Designing a minibinder against Actinophytocola aspartate kinase

The target is aspartate kinase from Actinophytocola, possibly a single domain of it: MHASSTAAKITVTGVPDHATAAVLRVVAEQGVVPGMVSRNPAGPVAVAFTVDRSAGPVVLAALGAARDRIGFRTVDLDDNVAVVMLTGAGLRADPVVPATFCEVLAREGVRLGLVSFDNARISATCGGHEAEATVRALREVFEVGRGVPTSRGWWRPSATIGR

The starting binder: DEDEGKYELEIVELEEVGGYYHITLVIRDKGEVVVTIIINSDDKKQVKSILKTLLRVLSSSLSSSSKEKLKALIKEFD

In silico complex, binder last:
């Protein structure tokens, strides 16, 4: 199954060491489950994640109110994103699936920010206005059961959407 | 060098806990993070496959040192 959802991407910069949990606790206190949580500890620590677009302003405000207590430098909201997903057992059964997913996104020229690979799911952010075309392209490759339509001559995908 | 890609890859998390692997990679353009890649899996072969895919897909975009970092990471999953 392939899905997209409207999302907001939140980035918190300058997070003190060991304060990532405090950031995520503020999010949880809003009744919000963040997606695609990442922590970059190199340089000033940055924590990035997605929330449902409608939750973006509430989470941004709550983090802003907690800034001095937590000690992070900035929080930013990008409310013009969407999350596209590929779900199912295909990831475990066919190692070509991640490659095909990445190639479809590259062909669509989407504005990436976060990409997540896990046991049953591949997720990526794209611009909100790119979501429909991106999901359509993913469905044509994965739900129709055909390989990537790129007959580039070097590789023929055998990707099958997880079943 | 004319084949040198402009993006730098950094491995910012690499953990294995109870057979579960957690890896976070960032791609930087002139120091700024432009893509964050998160891998979570309990399947070592799947992790290796994803990393090899990333190396192949990003080969023309990454600096030589970044490609070597990724190759070294792939070897950890042999």
């Amino acid at each position: 199954m392939h899905a997209s959802s409207t999302a907001a991407k939140i980035t918190v910069t300058g997070v003190p060491d060991h304060a990532t949990a405090a950031v995520l606790r503020v999010v949880a206190e809003q009744g919000v489950v963040p997606g695609m949580v990442s922590r970059n500890p190199a340089g000033p620590v940055a924590v990035a994640f997605t929330v449902d677009r409608s939750a973006g302003p509430v989470v941004l405000a709550a983090l802003g109110a907690a800034r001095d207590r937590i000690g992070f430098r900035t929080v930013d909201l990008d409310d013009n994103v969407a999350v596209v997903m590929l779900t199912g057992a295909g990831l475990r059964a066919d190692p070509v699936v991640p490659a095909t997913f990445c190639e479809v996104l590259a062909r669509e020229g989407v504005r990436l920010g976060l990409v997540s690979f896990d046991n049953a799911r591949i997720s990526a952010t794209c611009g909100g206005h790119e979501a429909e075309a991106t999901v359509r392209a993913l469905r044509e490759v994965f739900e129709v059961g055909r390989g990537v339509p790129t007959s580039r001559g070097w590789w023929r995908p055998s990707a099958t959407i997880g079943r | 060098d004319e084949d040198e890609g402009k993006y730098e890859l950094e491995i910012v998390e690499l953990e294995e806990v109870g057979g579960y692997y957690h890896i976070t990679l960032v791609i930087r353009d002139k120091g700024e993070v432009v893509v964050t890649i998160i891998i979570n899996s309990d399947d070592k072969k799947q992790v290796k496959s994803i990393l090899k895919t990333l190396l192949r897909v990003l080969s023309s975009s990454l600096s030589s040192s970044s490609k070597e970092k990724l190759k070294a990471l792939i070897k950890e999953f042999d």

Every structure and binding effect described here is predicted by computation, not measured.

1. The starting design is the first incumbent, the design to beat. Its I50, on helix 1, packs against the target's P98 and F117. Is the I50->A candidate predicted to hold onto the target as well as before? Result: No, far less well. No reliable bound pose emerges. Alanine is probably too small to fill the space against these two nonpolar rings.

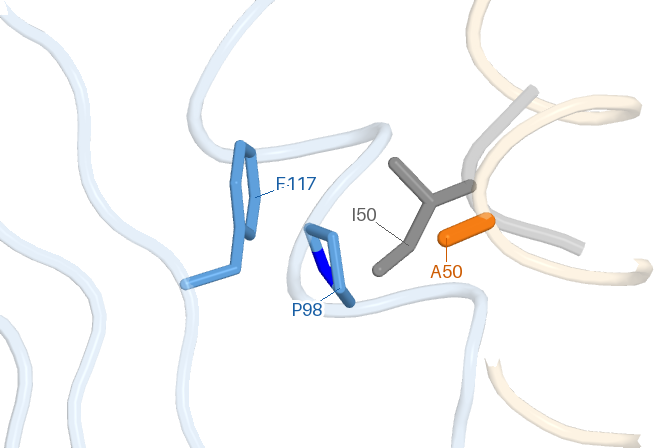
I50->A beside target P98 and F117, with the old side chain gray, the new one orange and target residues blue. Dashes in these pictures mark polar contacts in a single prediction; the discussion ignores those that don't recur across predictions.

2. The binder's loop residue D42 forms a salt bridge with target R92 and a hydrogen bond with target N119. Does D42->E send predicted binding up, down, or leave it flat? Result: Down, sharply, with no dependable pose. The charge is unchanged, so glutamate's extra carbon likely puts the carboxylate out of position.

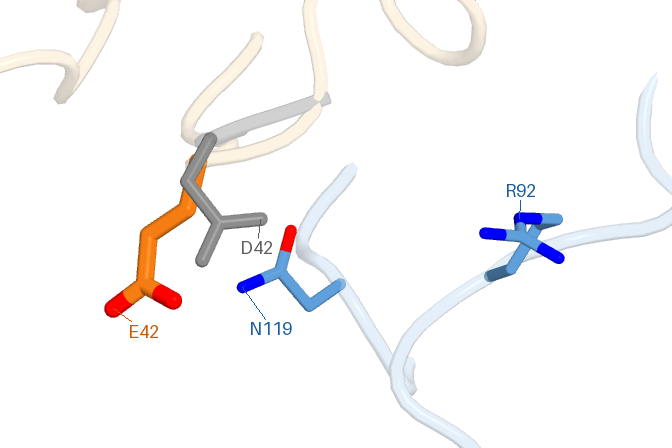
D42->E with target R92 and N119.

3. Binder I37, on strand 3, touches target F117. On helix 1, Q46 hydrogen-bonds to the backbone of target L91, I50 meets P98 and F117, and R56 pairs with E103. Is predicted binding lower or higher after I37->W + Q46->S + I50->Y + R56->V? Result: Lower, and the pose is uncertain. Two aromatics may crowd F117, but the loss cannot be assigned to any one replacement.

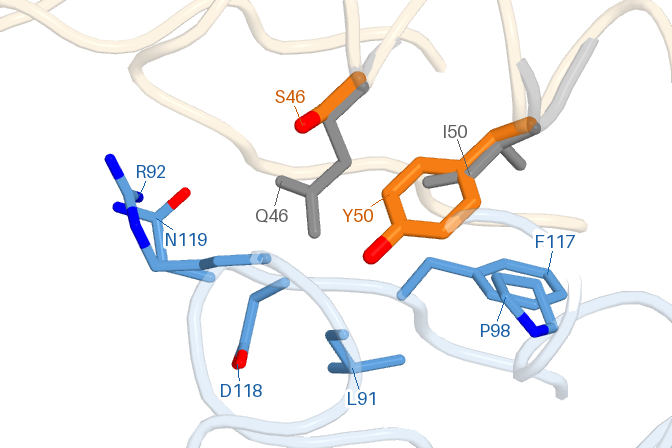
I50->Y and Q46->S, overlaid on the earlier design's pose, near target L91, P98 and F117.

4. Binder T24, on strand 2, grazes target R39, while I37 rests on target F117. With T24->S + I37->R, is the grip expected to be as good as before? Result: No, it is much weaker, with no convincing pose. A charged arginine may suit the phenyl ring's surroundings poorly, though it is not tested alone.

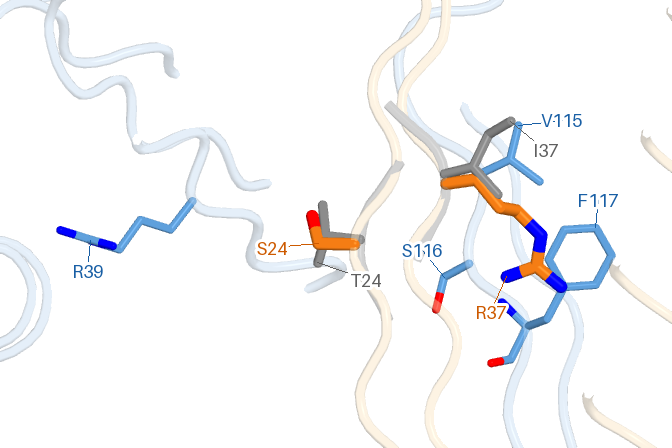
I37->R and T24->S, overlaid on the earlier design's pose, near target R39 and F117.

5. Binder I38, on strand 3, packs against the target's M36, S38 and S116 and makes backbone hydrogen bonds with V115 and F117. I50 lies against target P98 and F117. Up, down, or flat: what does I38->V + I50->M do to modelled binding? Result: Far down, and the binder cannot be placed with confidence. Both replacements stay hydrophobic, which suggests that shape matters at one or both sites.

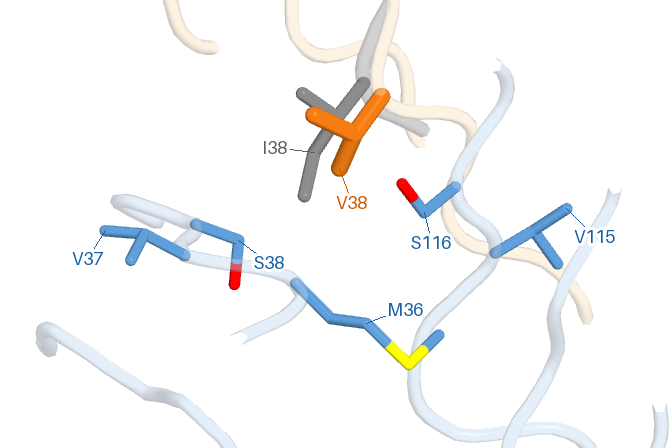
I38->V near target M36, S38 and S116.

6. Binder I38 pairs with the target's strand and covers its M36, S38 and S116. Is computed binding lower or higher after I38->V alone? Result: Much lower, again without a trustworthy pose. Losing one carbon here is enough to cause a large drop. Valine can make the same backbone bonds, so the likely cause is poorer side-chain packing.

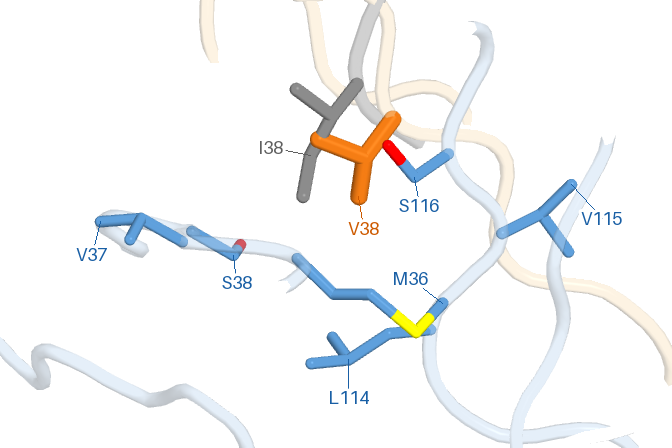
I38->V with target M36, S38, L114 and S116.

7. Binder R28, on strand 2, brushes target N40 and A42, and Q46 hydrogen-bonds to the backbone of target L91. Is R28->K + Q46->Y predicted to hold on as well as the incumbent? Result: Yes, and far better, so it becomes the incumbent. Y46 packs against target R92 and hydrogen-bonds to the backbone of D118, while binder D43 gains a salt bridge with R92. K28 makes no lasting contact, so tyrosine's broad ring and hydroxyl are the likelier explanation, although neither replacement is isolated.

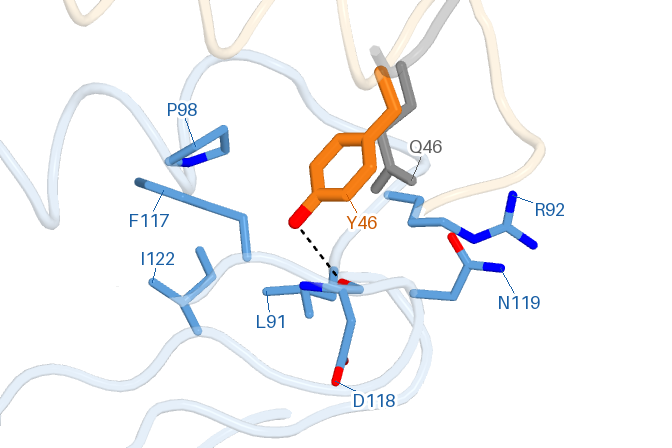
Q46->Y among target L91, R92, P98 and D118.

8. Binder V26, on strand 2, lightly touches target N40, and V35, on strand 3, packs against target L112. Does V26->A + V35->L move predicted binding up, down, or not at all? Result: Flat, and the incumbent stays. A26 loses touch with the target, while L35 keeps L112 and adds L114, W154 and W155. More contacts need not mean a better design.

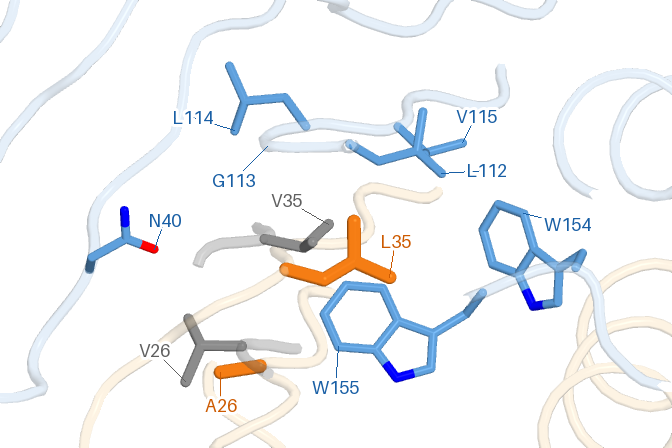
V35->L and V26->A near target N40, L112, L114, W154 and W155.

9. Binder E13, on strand 1, has no stable target contact, and R56 forms a salt bridge with target E103. Is binding expected to be lower or higher after E13->D + R56->K? Result: Neither; essentially the same. Neither new residue holds a contact, so the bridge to E103 appears dispensable.

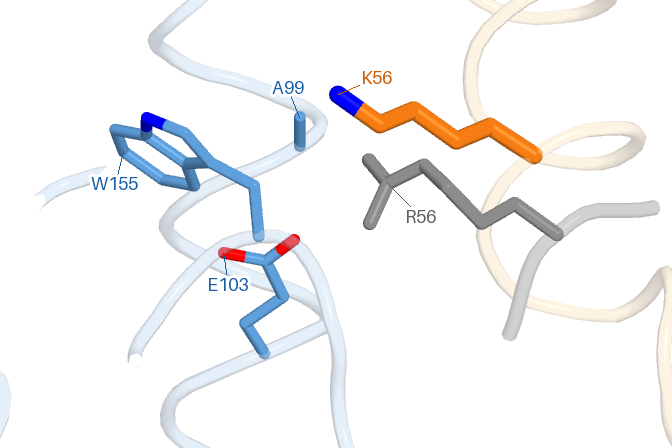
R56->K near target A99, E103 and W155.

10. Binder V12, on strand 1, rests on target P41. I38 covers target M36, S38 and S116, I50 touches F117, and R56 pairs with E103. Does V12->E + I38->D + I50->L + R56->Q keep its modelled hold? Result: No, it holds far less well, with no credible pose. Burying a carboxylate at the sensitive position 38 is a plausible cause, but the other replacements may contribute.

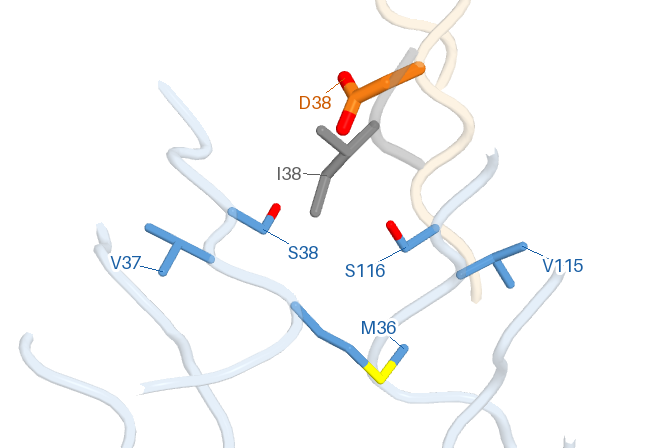
I38->D near target M36, S38 and S116.

11. Binder Y20, on strand 2, skims target N119, and V34, on strand 3, skims L112 and G113. I37 packs on target F117, and I38 on M36, S38 and S116. Up, down, or flat: where does predicted binding go with Y20->L + V34->W + I37->D + I38->F? Result: Down. L20 loses contact, W34 stays peripheral, and D37 only grazes target V115 and F117. F38 keeps the backbone bonds but trades target M36 for L114, which binder T36 stops packing against. The strands still pair, so poorer side-chain fit may explain the decline.

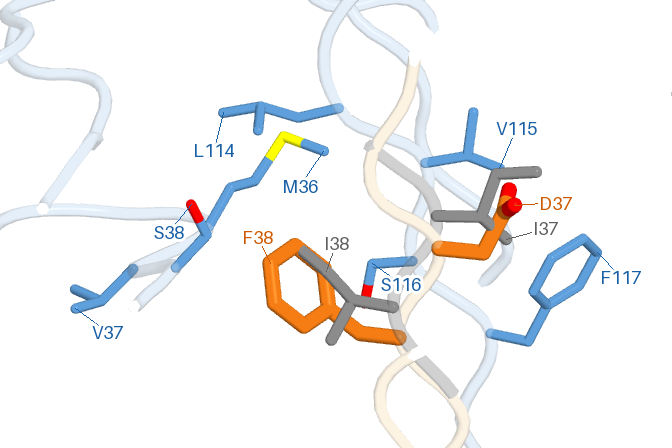
I38->F and I37->D with target M36, S38, L114 and F117.

12. Binder V26 brushes target N40. On strand 3, the binder's own N40 pairs with the backbone of target F117, and S41 hydrogen-bonds to N119. On helix 1, T53 meets target A99 and C102. Is computed binding lower or higher after V26->F + N40->M + S41->K + T53->I? Result: Lower. F26, M40 and I53 add packing with target N40, D118 and P98, respectively. However, K41 loses N119, and the D43 salt bridge and Y46 hydrogen bond disappear. The extra bulk may disturb this polar cluster.

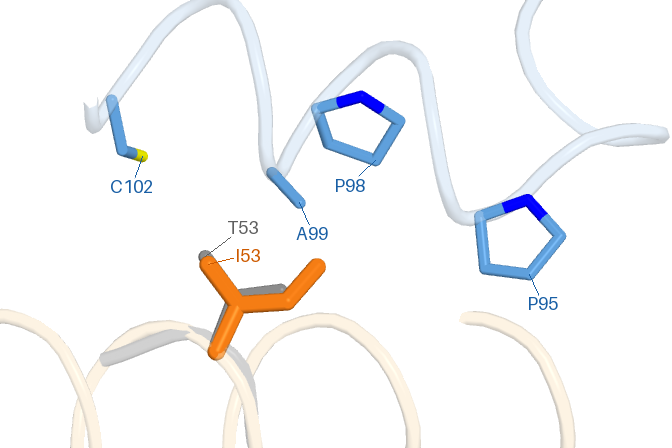
T53->I with target P95, P98, A99 and C102.

13. Binder T24 grazes target R39, V35 packs on L112, the loop residue D43 packs and forms a salt bridge with R92, and T53 meets A99 and C102. Is T24->I + V35->L + D43->S + T53->A expected to hold on as well as before? Result: Yes, about as well, so the incumbent remains. I24 and S43 make only glancing contacts, L35 shifts to target G113, and A53 adds P98. Binder Y46, S49 and V57 gain packing, while I39 loses target F117. Gains and losses may cancel.

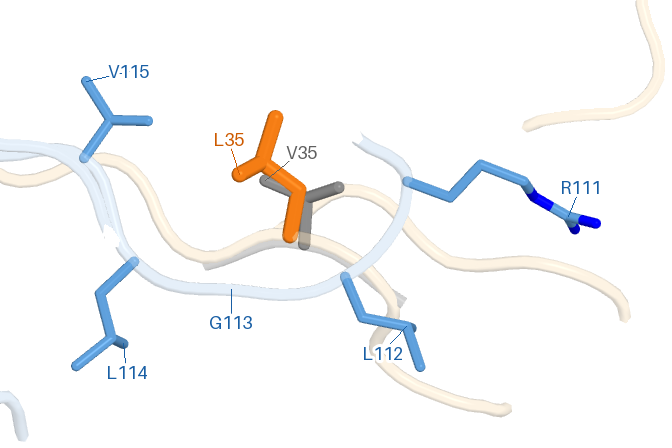
V35->L near target L112, G113 and L114.

14. Binder Y46 packs on target R92 and hydrogen-bonds to the backbone of D118, while R56 pairs with E103. Up, down, or flat: how does Y46->M + R56->K affect predicted binding? Result: Flat. M46 packs against target P98 and K56 keeps the bridge to E103. Binder S49 gains a hydrogen bond to the backbone of target P95, and D43 loses its salt bridge. Position 46 may need a large packing surface more than a hydroxyl.

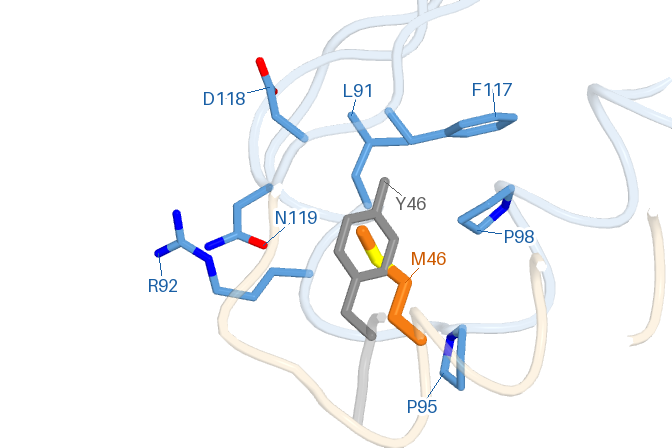
Y46->M among target R92, P95, P98 and D118.

15. Binder V12 sits against target P41, and I50 against target F117. Is modelled binding lower or higher after V12->M + I50->M? Result: Much lower. M12 touches target N40, P41 and A42, and M50 touches P98 and F117, so the contacts do not explain the drop. Every candidate so far that replaces I50 has lost ground, which hints that its branched shape matters.

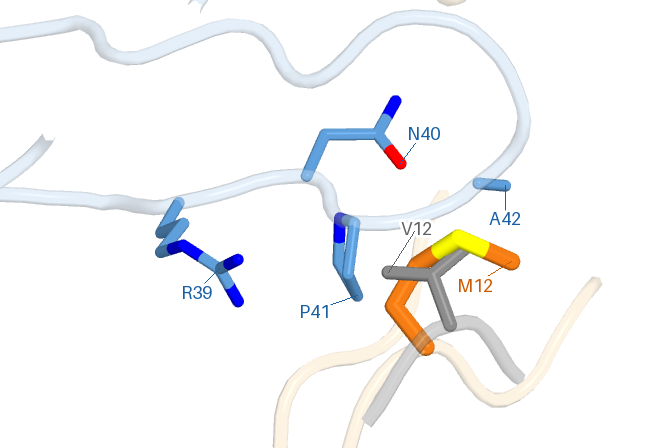
V12->M with target R39, N40, P41 and A42.

16. Binder D43 packs against target R92 and forms a salt bridge with it. Is D43->S alone predicted to hold on as well as before? Result: Yes, and better, making it the new incumbent. S43 hardly reaches R92, but binder I37 gains packing on target V115, Y46 on P98, and S49 on P95. A small neutral residue may let the helix and strand settle more closely, outweighing the lost bridge.

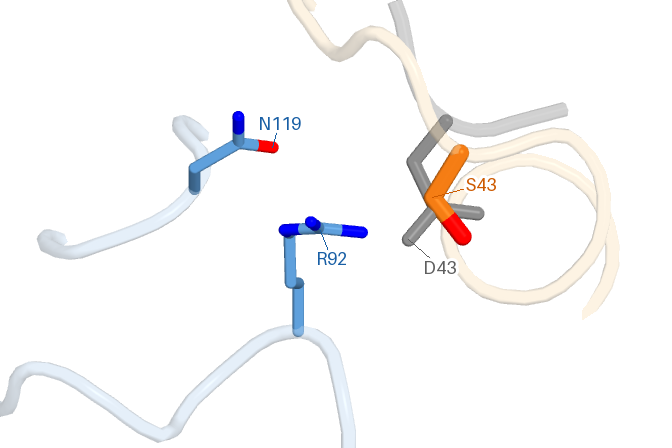
D43->S beside target R92 and N119.

17. Binder V12 rests on target P41. T36, on strand 3, packs on target L114 and makes backbone bonds with G113 and V115. On helix 1, K45 has no regular contact, and T53 meets target A99 and C102. Does V12->A + T36->S + K45->R + T53->A take expected binding up, down, or nowhere? Result: Up, and this candidate becomes the incumbent. A12 moves to target N40, S36 keeps the backbone bonds but gives up L114, R45 brushes A93, and A53 adds P98. Binder E13 gains a salt bridge with target R39, and Y46 adds packing on D118. Smaller side chains may allow a closer approach, though no single replacement can be credited.

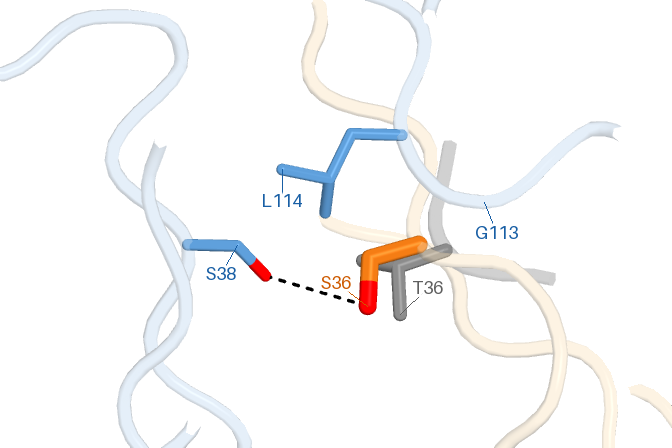
T36->S near target S38, G113 and L114.

18. Binder E10, on strand 1, only just reaches target A42. Is predicted binding lower or higher after E10->K? Result: Neither; about the same, and the incumbent stands. K10 makes no persistent contact, and binder V57 picks up target W154. The charge at this edge position seems to matter little.

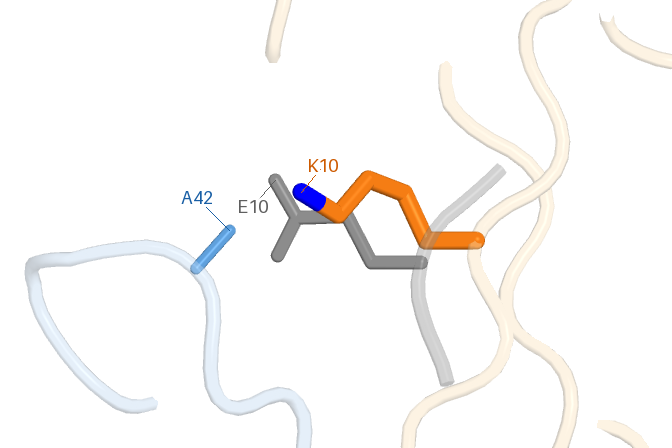
E10->K near target A42.

The best design is candidate 17, which carries V12->A + R28->K + T36->S + D43->S + K45->R + Q46->Y + T53->A. It has a confidently modelled interface and is predicted to bind far better than the start.

Its sequence: DEDEGKYELEIAELEEVGGYYHITLVIKDKGEVVVSIIINSDSKRYVKSILKALLRVLSSSLSSSSKEKLKALIKEFD

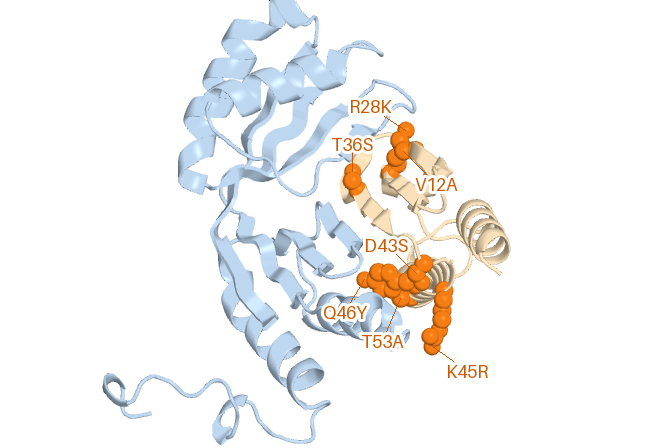
The final complex, with the target pale blue, the binder pale orange and side chains that differ from the start as orange spheres.

The predictions favor a binder whose strand 3 pairs, through the backbones of positions 36, 38 and 40, with target G113, V115 and F117. Binder I38 covers target M36 and S38, while I37, I39 and I50 surround F117. Isoleucine is the preferred choice at 38 and 50, and candidates with charged or bulky residues at 37 do worse, although always alongside other replacements.

Near target R92 and N119, the predictions favor aspartate at binder position 42, keeping S41, and serine over aspartate at 43. Along helix 1, they favor a large side chain at 46, tyrosine or methionine, against target P98. Alanine at 53 fits against P98, A99 and C102, and small residues at 12 and 36 accompany it in the best design.

The replacements to avoid are those that shorten I38 or I50 or lengthen D42. Extra edge contacts and salt bridges from binder positions 43 and 56 appear to matter less to predicted binding than a close fit at the centre.